# An antibody Fv against the loader and inhibitor of G40P

The starting design is an antibody Fv seated on an acidic, mostly helical face of its target, the loader and inhibitor of G40P protein. All structures and binding outcomes here come from computation, not experiment.

Target: MDSTEIISQLIQRRKDLHPDDPAIQEIWNEMVEVLKDNEEKTISLFNSSSKEELYWLSEIFEDLSFEFQSKKLIDCLLELQEKSPDIDMEDDILYAKESMNNDQ

Starting design: VH: QVQLVQSGAEVKKPGSSVKVSCKASGYTFNRYATSWVRQAPGQGLEYLGIILPRLGVANYNEKFKGRVTITADKSTSTAYMELSSLRSEDTAVYYCAREGGKKSRPGGDFDVWGQGTMVTVSS VL: DVVMTQSPLSLPVTLGQPASISCRSSQSLDEFPFEIDFYWFQQRPGQSPRRLIYKVSNRASGVPDRFSGSGSGTDFTLKISRVEAEDVGVYYCMQKLQRQQTFGQGTKLEIK

Modelled complex:
Amino acid sequence: MDSTEIISQLIQRRKDLHPDDPAIQEIWNEMVEVLKDNEEKTISLFNSSSKEELYWLSEIFEDLSFEFQSKKLIDCLLELQEKSPDIDMEDDILYAKESMNNDQ
Amino acid sequence: QVQLVQSGAEVKKPGSSVKVSCKASGYTFNRYATSWVRQAPGQGLEYLGIILPRLGVANYNEKFKGRVTITADKSTSTAYMELSSLRSEDTAVYYCAREGGKKSRPGGDFDVWGQGTMVTVSS
Amino acid sequence: DVVMTQSPLSLPVTLGQPASISCRSSQSLDEFPFEIDFYWFQQRPGQSPRRLIYKVSNRASGVPDRFSGSGSGTDFTLKISRVEAEDVGVYYCMQKLQRQQTFGQGTKLEIK
């Protein structure tokens, strides 16, 4: 399965869980593992994602920002917020900015 | 019930360090950020820094550069703030507060504060 | 750093009368594409701060409707339509613009 298909399946598993289900942490870890090695592919995935998909993907914005340490990712997230301001991504984007190492 | 309970008051000598704990209960700790704020006697509120959920990445007020360390222990749902090289002007009540959480989580945005921890720095 | 300046710093008020507290930031808090992340806190004597208003104008749970917040850009206001004895304390504004939060100096509200 390619990463787009894997991520789609993980989102479906995430949305089906009760908010307190401990399995959510493992789903987040799996999403990060799929995406963390290819920033360009991650940005492309985010840009082609629906509002519903972005709603769930935003839960790992912090993790990916920590992994990539990339202003380009942050710029992508800000553009996504501009296009879809109504899906509750503000804190996740702010935490993604704060996850960047200021020494770089 | 959602609450933050902090460690007890401390009396410290100049040049030493203090580590204040902030234990969360009634919510999923690792899905919320936790901030630290202090208040010197008769003075206003001053932000120290924040620790992000899950990853434990911290960000600090530049004023405290190199002196403050904020950490968390997810297994005990506890945040910590350590201030080093203490001076008399560090005498203050230190507060933790809950910030915004990940999706499907209620609350955040400084809705819950700890009771405060008095730290007195005197010779 | 964004400096938050409150006015007045001391506010004696007669019971039942309105009160108004101003908070001005040293730079605009407008940050497209985000909502303005601006707060009012109340600190009663001997207590921890309590959130009154978040995101400029939203009352926190349990806050009476006599409290209201407004503002944009650099100018923000907290209003109390009818001051009650329980309103005694210090009121702080705070901004959460990107990387750092900063508080106003506080406004001490007292009953005349």

Binder residues carry H: (heavy chain) or L: (light chain), and target residues have no prefix. Numbering is sequential along each chain.

CDR-H2 lies across Glu62, Asp63, Phe66 and Tyr95. CDR-H3 brings positive charges, pairing H:Lys102 with Glu62, H:Lys103 with Asp92 and H:Arg105 with Asp20. In CDR-L1, L:Phe34 rests against Leu78, Ile93 and Leu94.

## 1. H:I50L and H:L55D

Together, H:I50L and H:L55D greatly weaken predicted affinity. In CDR-H2, H:Ile50 only grazes Tyr95 and Glu98, while H:Leu55 lies against Glu62, Asp63 and Phe66. The variant has no reliable pose. Repulsion between the new aspartate and the target's carboxylates is plausible, but this step cannot separate the mutations.

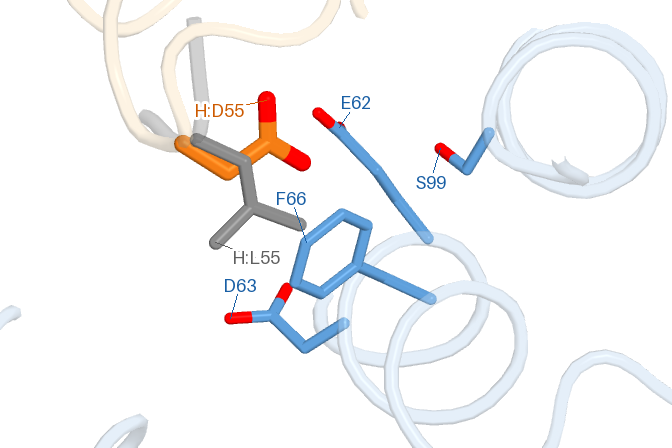
H:L55D is overlaid on the earlier pose, with the old side chain gray, the new one orange, and target residues Glu62, Asp63, Phe66 and Ser99 blue. The close-ups each come from a single predicted structure, whose polar contacts are dashed; the text counts only contacts that most of the models share.

## 2. H:N59Y

Compared with the incumbent (the best design so far, still the start), H:N59Y is predicted to reduce affinity sharply. H:Asn59 in CDR-H2 hydrogen-bonds to the backbone of Glu98. A bulky tyrosine may not fit where that short amide does, though the variant cannot be placed with confidence.

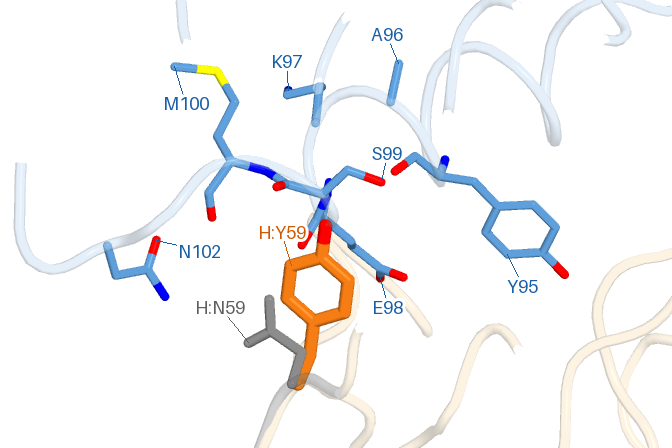
H:N59Y is overlaid on the earlier pose near Tyr95, Glu98 and Ser99.

## 3. H:L55V

The H:L55V variant is expected to bind much more tightly and becomes the incumbent. Valine keeps leucine's contacts with Glu62, Asp63 and Phe66. Its backbone and that of H:Arg54 now hydrogen-bond to Glu62, while H:Asn30 and H:Arg54 gain bonds to Gln25. The shorter hydrophobic side chain probably lets CDR-H2 settle closer.

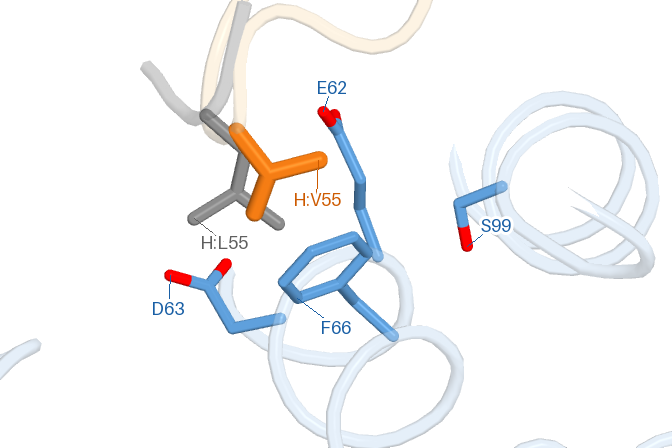
H:L55V appears beside Glu62, Asp63 and Phe66.

## 4. H:R54Y and H:V55N

For H:R54Y with H:V55N, computed binding is weaker, so the incumbent stays. Tyrosine reaches Phe66 and hydrogen-bonds to Glu67, but gives up arginine's salt bridge to Asp63 and its contacts with Gln25 and Trp28. Asparagine retains only valine's Phe66 contact. Losing a positive charge beside an acidic patch is a likely cost, although either mutation could be responsible.

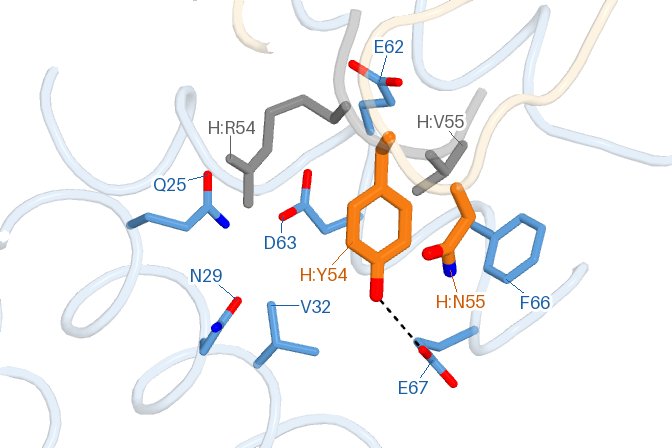
H:R54Y and H:V55N are shown with Gln25, Glu62, Asp63, Phe66 and Glu67.

## 5. L:P33R

Modelled with the target, L:P33R appears to be a far weaker binder and is dropped. L:Pro33 in CDR-L1 sits against Gln81 and Glu82. With arginine, the Fv adopts a different pose in which the new side chain merely brushes Asp86 and Asp88. Proline's rigid ring may hold this loop in shape, which added charge would not do.

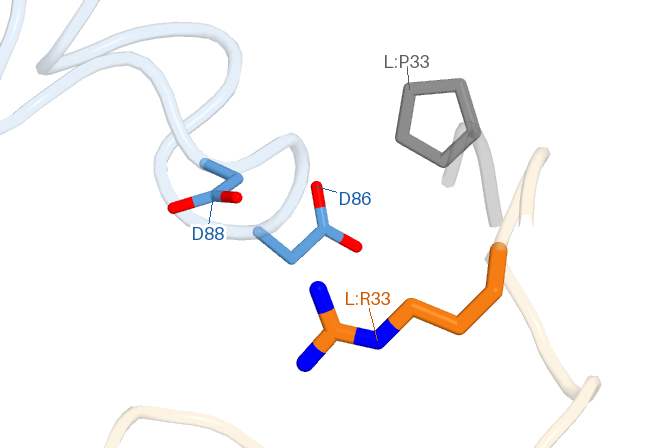
L:P33R appears near Asp86 and Asp88, with the old binder overlaid on the new pose.

## 6. H:R105L

H:R105L leaves predicted affinity about where it is and is not kept. This CDR-H3 position trades a salt bridge with Asp20 for packing against Pro19. Elsewhere, H:Arg31 gains a hydrogen bond to the Asp21 backbone, while H:Asn30 and H:Lys103 lose bonds to Gln25 and Tyr55, respectively. The gains and losses may cancel.

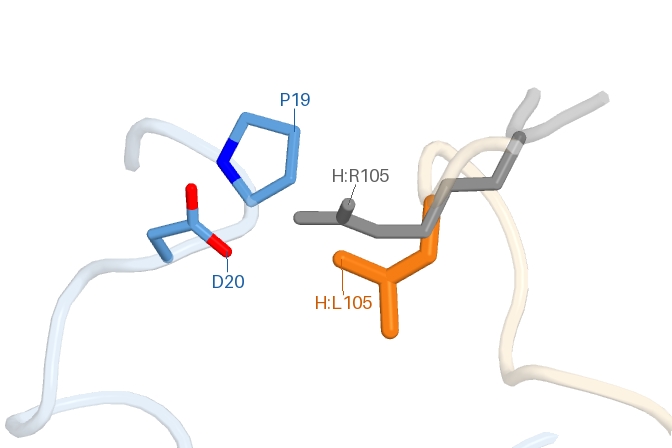
H:R105L is shown with Pro19 and Asp20.

## 7. H:N30I and H:R105K

H:N30I with H:R105K is predicted to enhance affinity greatly, and both pass into the incumbent. In CDR-H1, asparagine's hydrogen bond to Gln25 gives way to isoleucine packing against Gln25 and Trp28. H:Lys105 rests on Asp88 instead of bridging to Asp20. Some polar contacts disappear, including the salt bridge from H:Lys103 to Asp92. Covering tryptophan with a hydrophobic side chain could explain the gain, but neither mutation is tested alone.

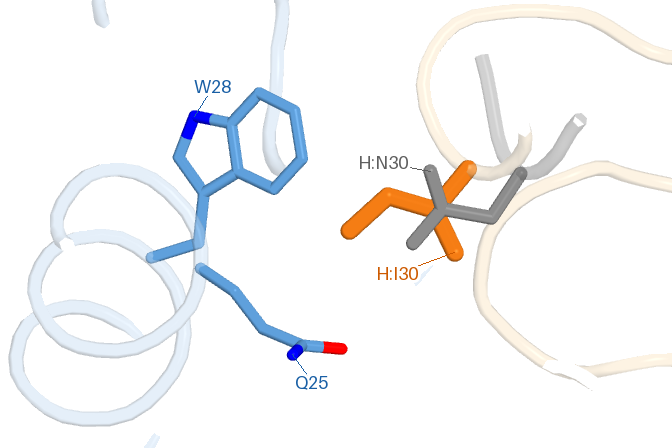
H:N30I appears beside Gln25 and Trp28.

## 8. H:P106G

Computed binding is tighter for H:P106G, which is carried forward. H:Pro106 has no lasting contact with the target, and glycine only skims Asp88 and Asp91. The larger changes lie elsewhere in CDR-H3: the backbones of H:Ser104 and H:Lys105 gain hydrogen bonds to Asp88, and that of H:Glu99 to Tyr95, while H:Lys103 loses its bond to Ile87. Glycine's flexibility probably lets the loop fit better.

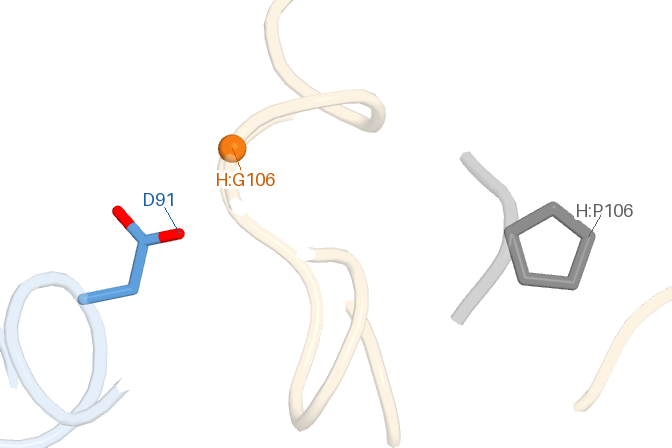
H:P106G appears near Asp91, with the old binder overlaid on the new pose.

## 9. H:K103R

The H:K103R variant is expected to bind far more weakly than the incumbent, which stays. H:Lys103 in CDR-H3 lies along Tyr55 and Glu59, hydrogen-bonding to Ser58 and the backbones of Tyr55 and Asp88. Arginine manages only a bond from its own backbone to Asp88, and neighbouring H:Lys102 loses its Glu62 salt bridge and Trp28 contact. Since the charge is unchanged, the broader guanidinium group likely fits this site poorly.

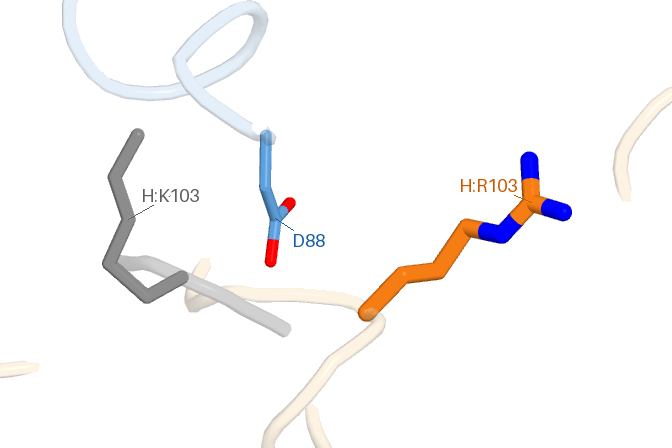
H:K103R is shown with Asp88, the old binder superposed on the new pose.

## 10. H:V57I

In the modelled complex, H:V57I seems no different as a binder, so valine remains. Both side chains contact Phe66 from CDR-H2. Isoleucine's extra carbon extends the contact to Ser99, apparently to little benefit.

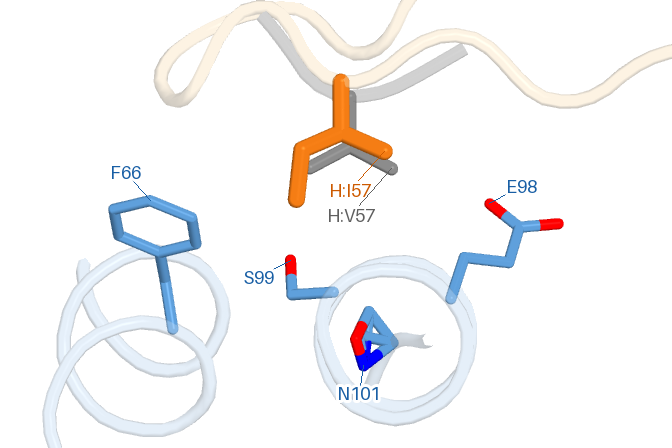
H:V57I appears with Phe66, Glu98 and Ser99.

## 11. H:G106L and L:D37F

H:G106L and L:D37F together greatly weaken predicted affinity, and neither is kept. Leucine reaches Pro19, and phenylalanine presses on Glu90 and Leu94, where L:Asp37 had only faint contact with Leu94. However, the pose shifts, and CDR-H3 loses contacts with Asp88 and Tyr95. This fits a loop that benefits from glycine, though the light-chain mutation could also cause the shift.

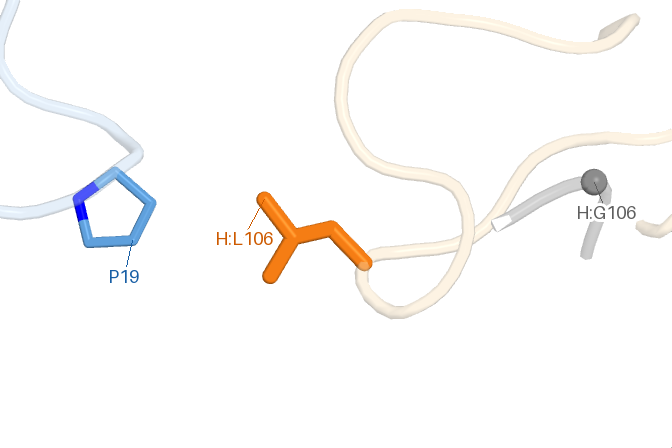
H:G106L appears near Pro19, with the old binder overlaid on the new pose.

## 12. H:I30L

H:I30L is predicted to roughly preserve affinity, and the incumbent keeps isoleucine. Leucine still lies against Gln25 but loses Trp28. That result cautions against crediting the gain in step 7 to the tryptophan contact alone.

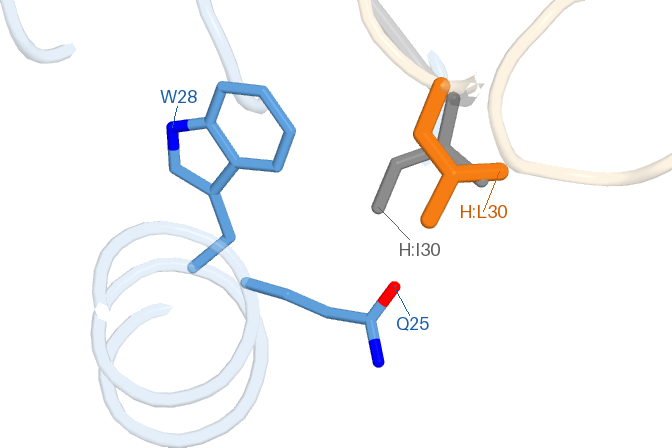
H:I30L is shown beside Gln25 and Trp28.

## 13. H:D109G

The H:D109G variant and the incumbent are expected to bind about equally, so aspartate stays. H:Asp109 in CDR-H3 sits near the like-charged Asp91, whereas glycine makes no persistent contact. Relieving repulsion should help in principle, and H:Lys103 regains its Asp92 salt bridge. Yet the loop also swaps backbone hydrogen bonds and loses the packing of H:Lys105 against Asp88, perhaps offsetting any benefit.

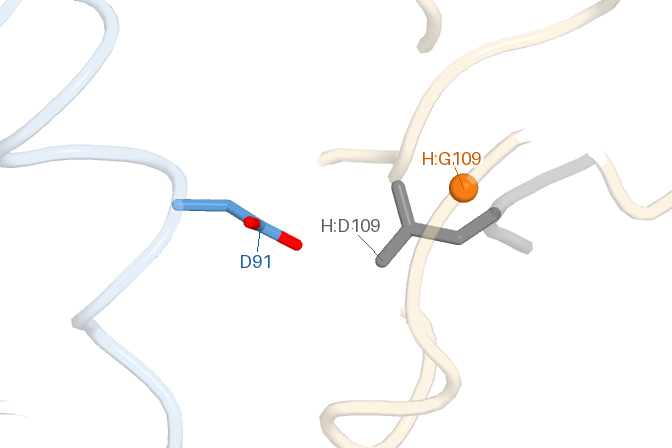
H:D109G is shown with Asp91.

## 14. H:K103N

Computed binding is weaker for H:K103N, which is set aside. Like arginine, asparagine replaces lysine's network around Tyr55, Ser58 and Glu59 with just a backbone bond to Asp88. H:Lys102 again loses Trp28, although H:Arg31 now contacts it. Taken with step 9, this suggests that the site suits lysine's combination of long reach and compact charged tip.

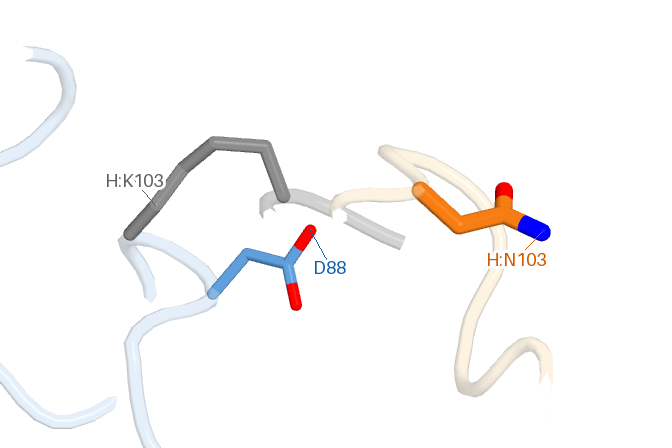
H:K103N appears near Asp88, the old binder superposed on the new pose.

## 15. L:R99K

As modelled, L:R99K appears to bind much like the incumbent and is not adopted. L:Arg99 in CDR-L3 forms a salt bridge with Asp91 and leans on Tyr95 and Glu98. Lysine retains only the Glu98 contact. The contacts do not explain why this costs so little.

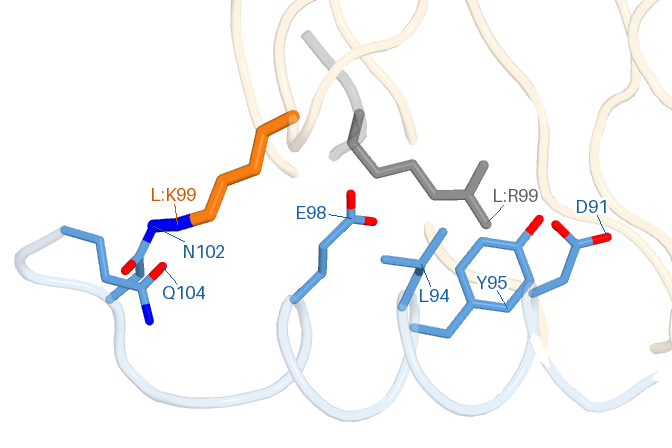
L:R99K is shown with Asp91, Tyr95 and Glu98.

## What this target wants

The best design in the series carries H:N30I, H:L55V, H:R105K and H:P106G. It is predicted to bind far better than the start, with a confidently modelled interface.

Final design: VH: QVQLVQSGAEVKKPGSSVKVSCKASGYTFIRYATSWVRQAPGQGLEYLGIILPRVGVANYNEKFKGRVTITADKSTSTAYMELSSLRSEDTAVYYCAREGGKKSKGGGDFDVWGQGTMVTVSS VL: DVVMTQSPLSLPVTLGQPASISCRSSQSLDEFPFEIDFYWFQQRPGQSPRRLIYKVSNRASGVPDRFSGSGSGTDFTLKISRVEAEDVGVYYCMQKLQRQQTFGQGTKLEIK

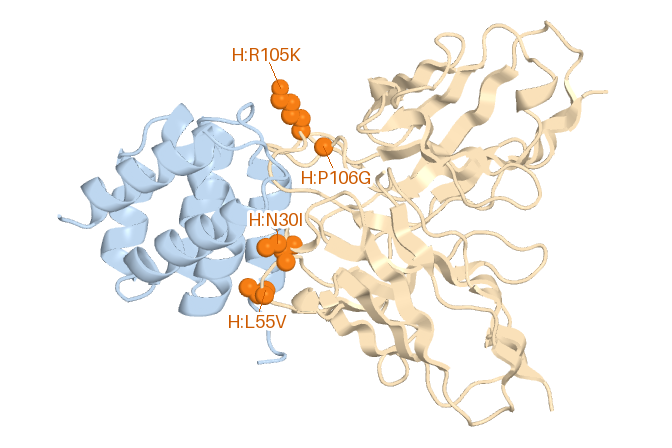
The whole final complex shows the target in pale blue, the binder in pale orange, and side chains that differ from the start as orange spheres.

The predictions favor positive charges that fit the acidic face precisely. The clearest case is H:Lys103 beside Tyr55 and Ser58. H:Lys102 pairs with Glu62 and Asp92, and H:Arg54 with Asp63, though neither is tested alone. Around these, the favored residues are a compact valine at H:55, asparagine at H:59, a flexible glycine at H:106 and proline at L:33, next to the untested hydrophobic contact of L:Phe34. A branched hydrophobic residue at H:30 is favored in combination with lysine at H:105.

The predictions tolerate isoleucine at H:57, glycine at H:109 and lysine at L:99. They disfavor arginine or asparagine at H:103, tyrosine at H:59 and arginine at L:33. Paired mutations also argue, less directly, against polar or acidic residues at H:55 and added bulk at H:106 or L:37. Even on this acidic target, positive charge seems to help only where side-chain shape and loop geometry suit the site.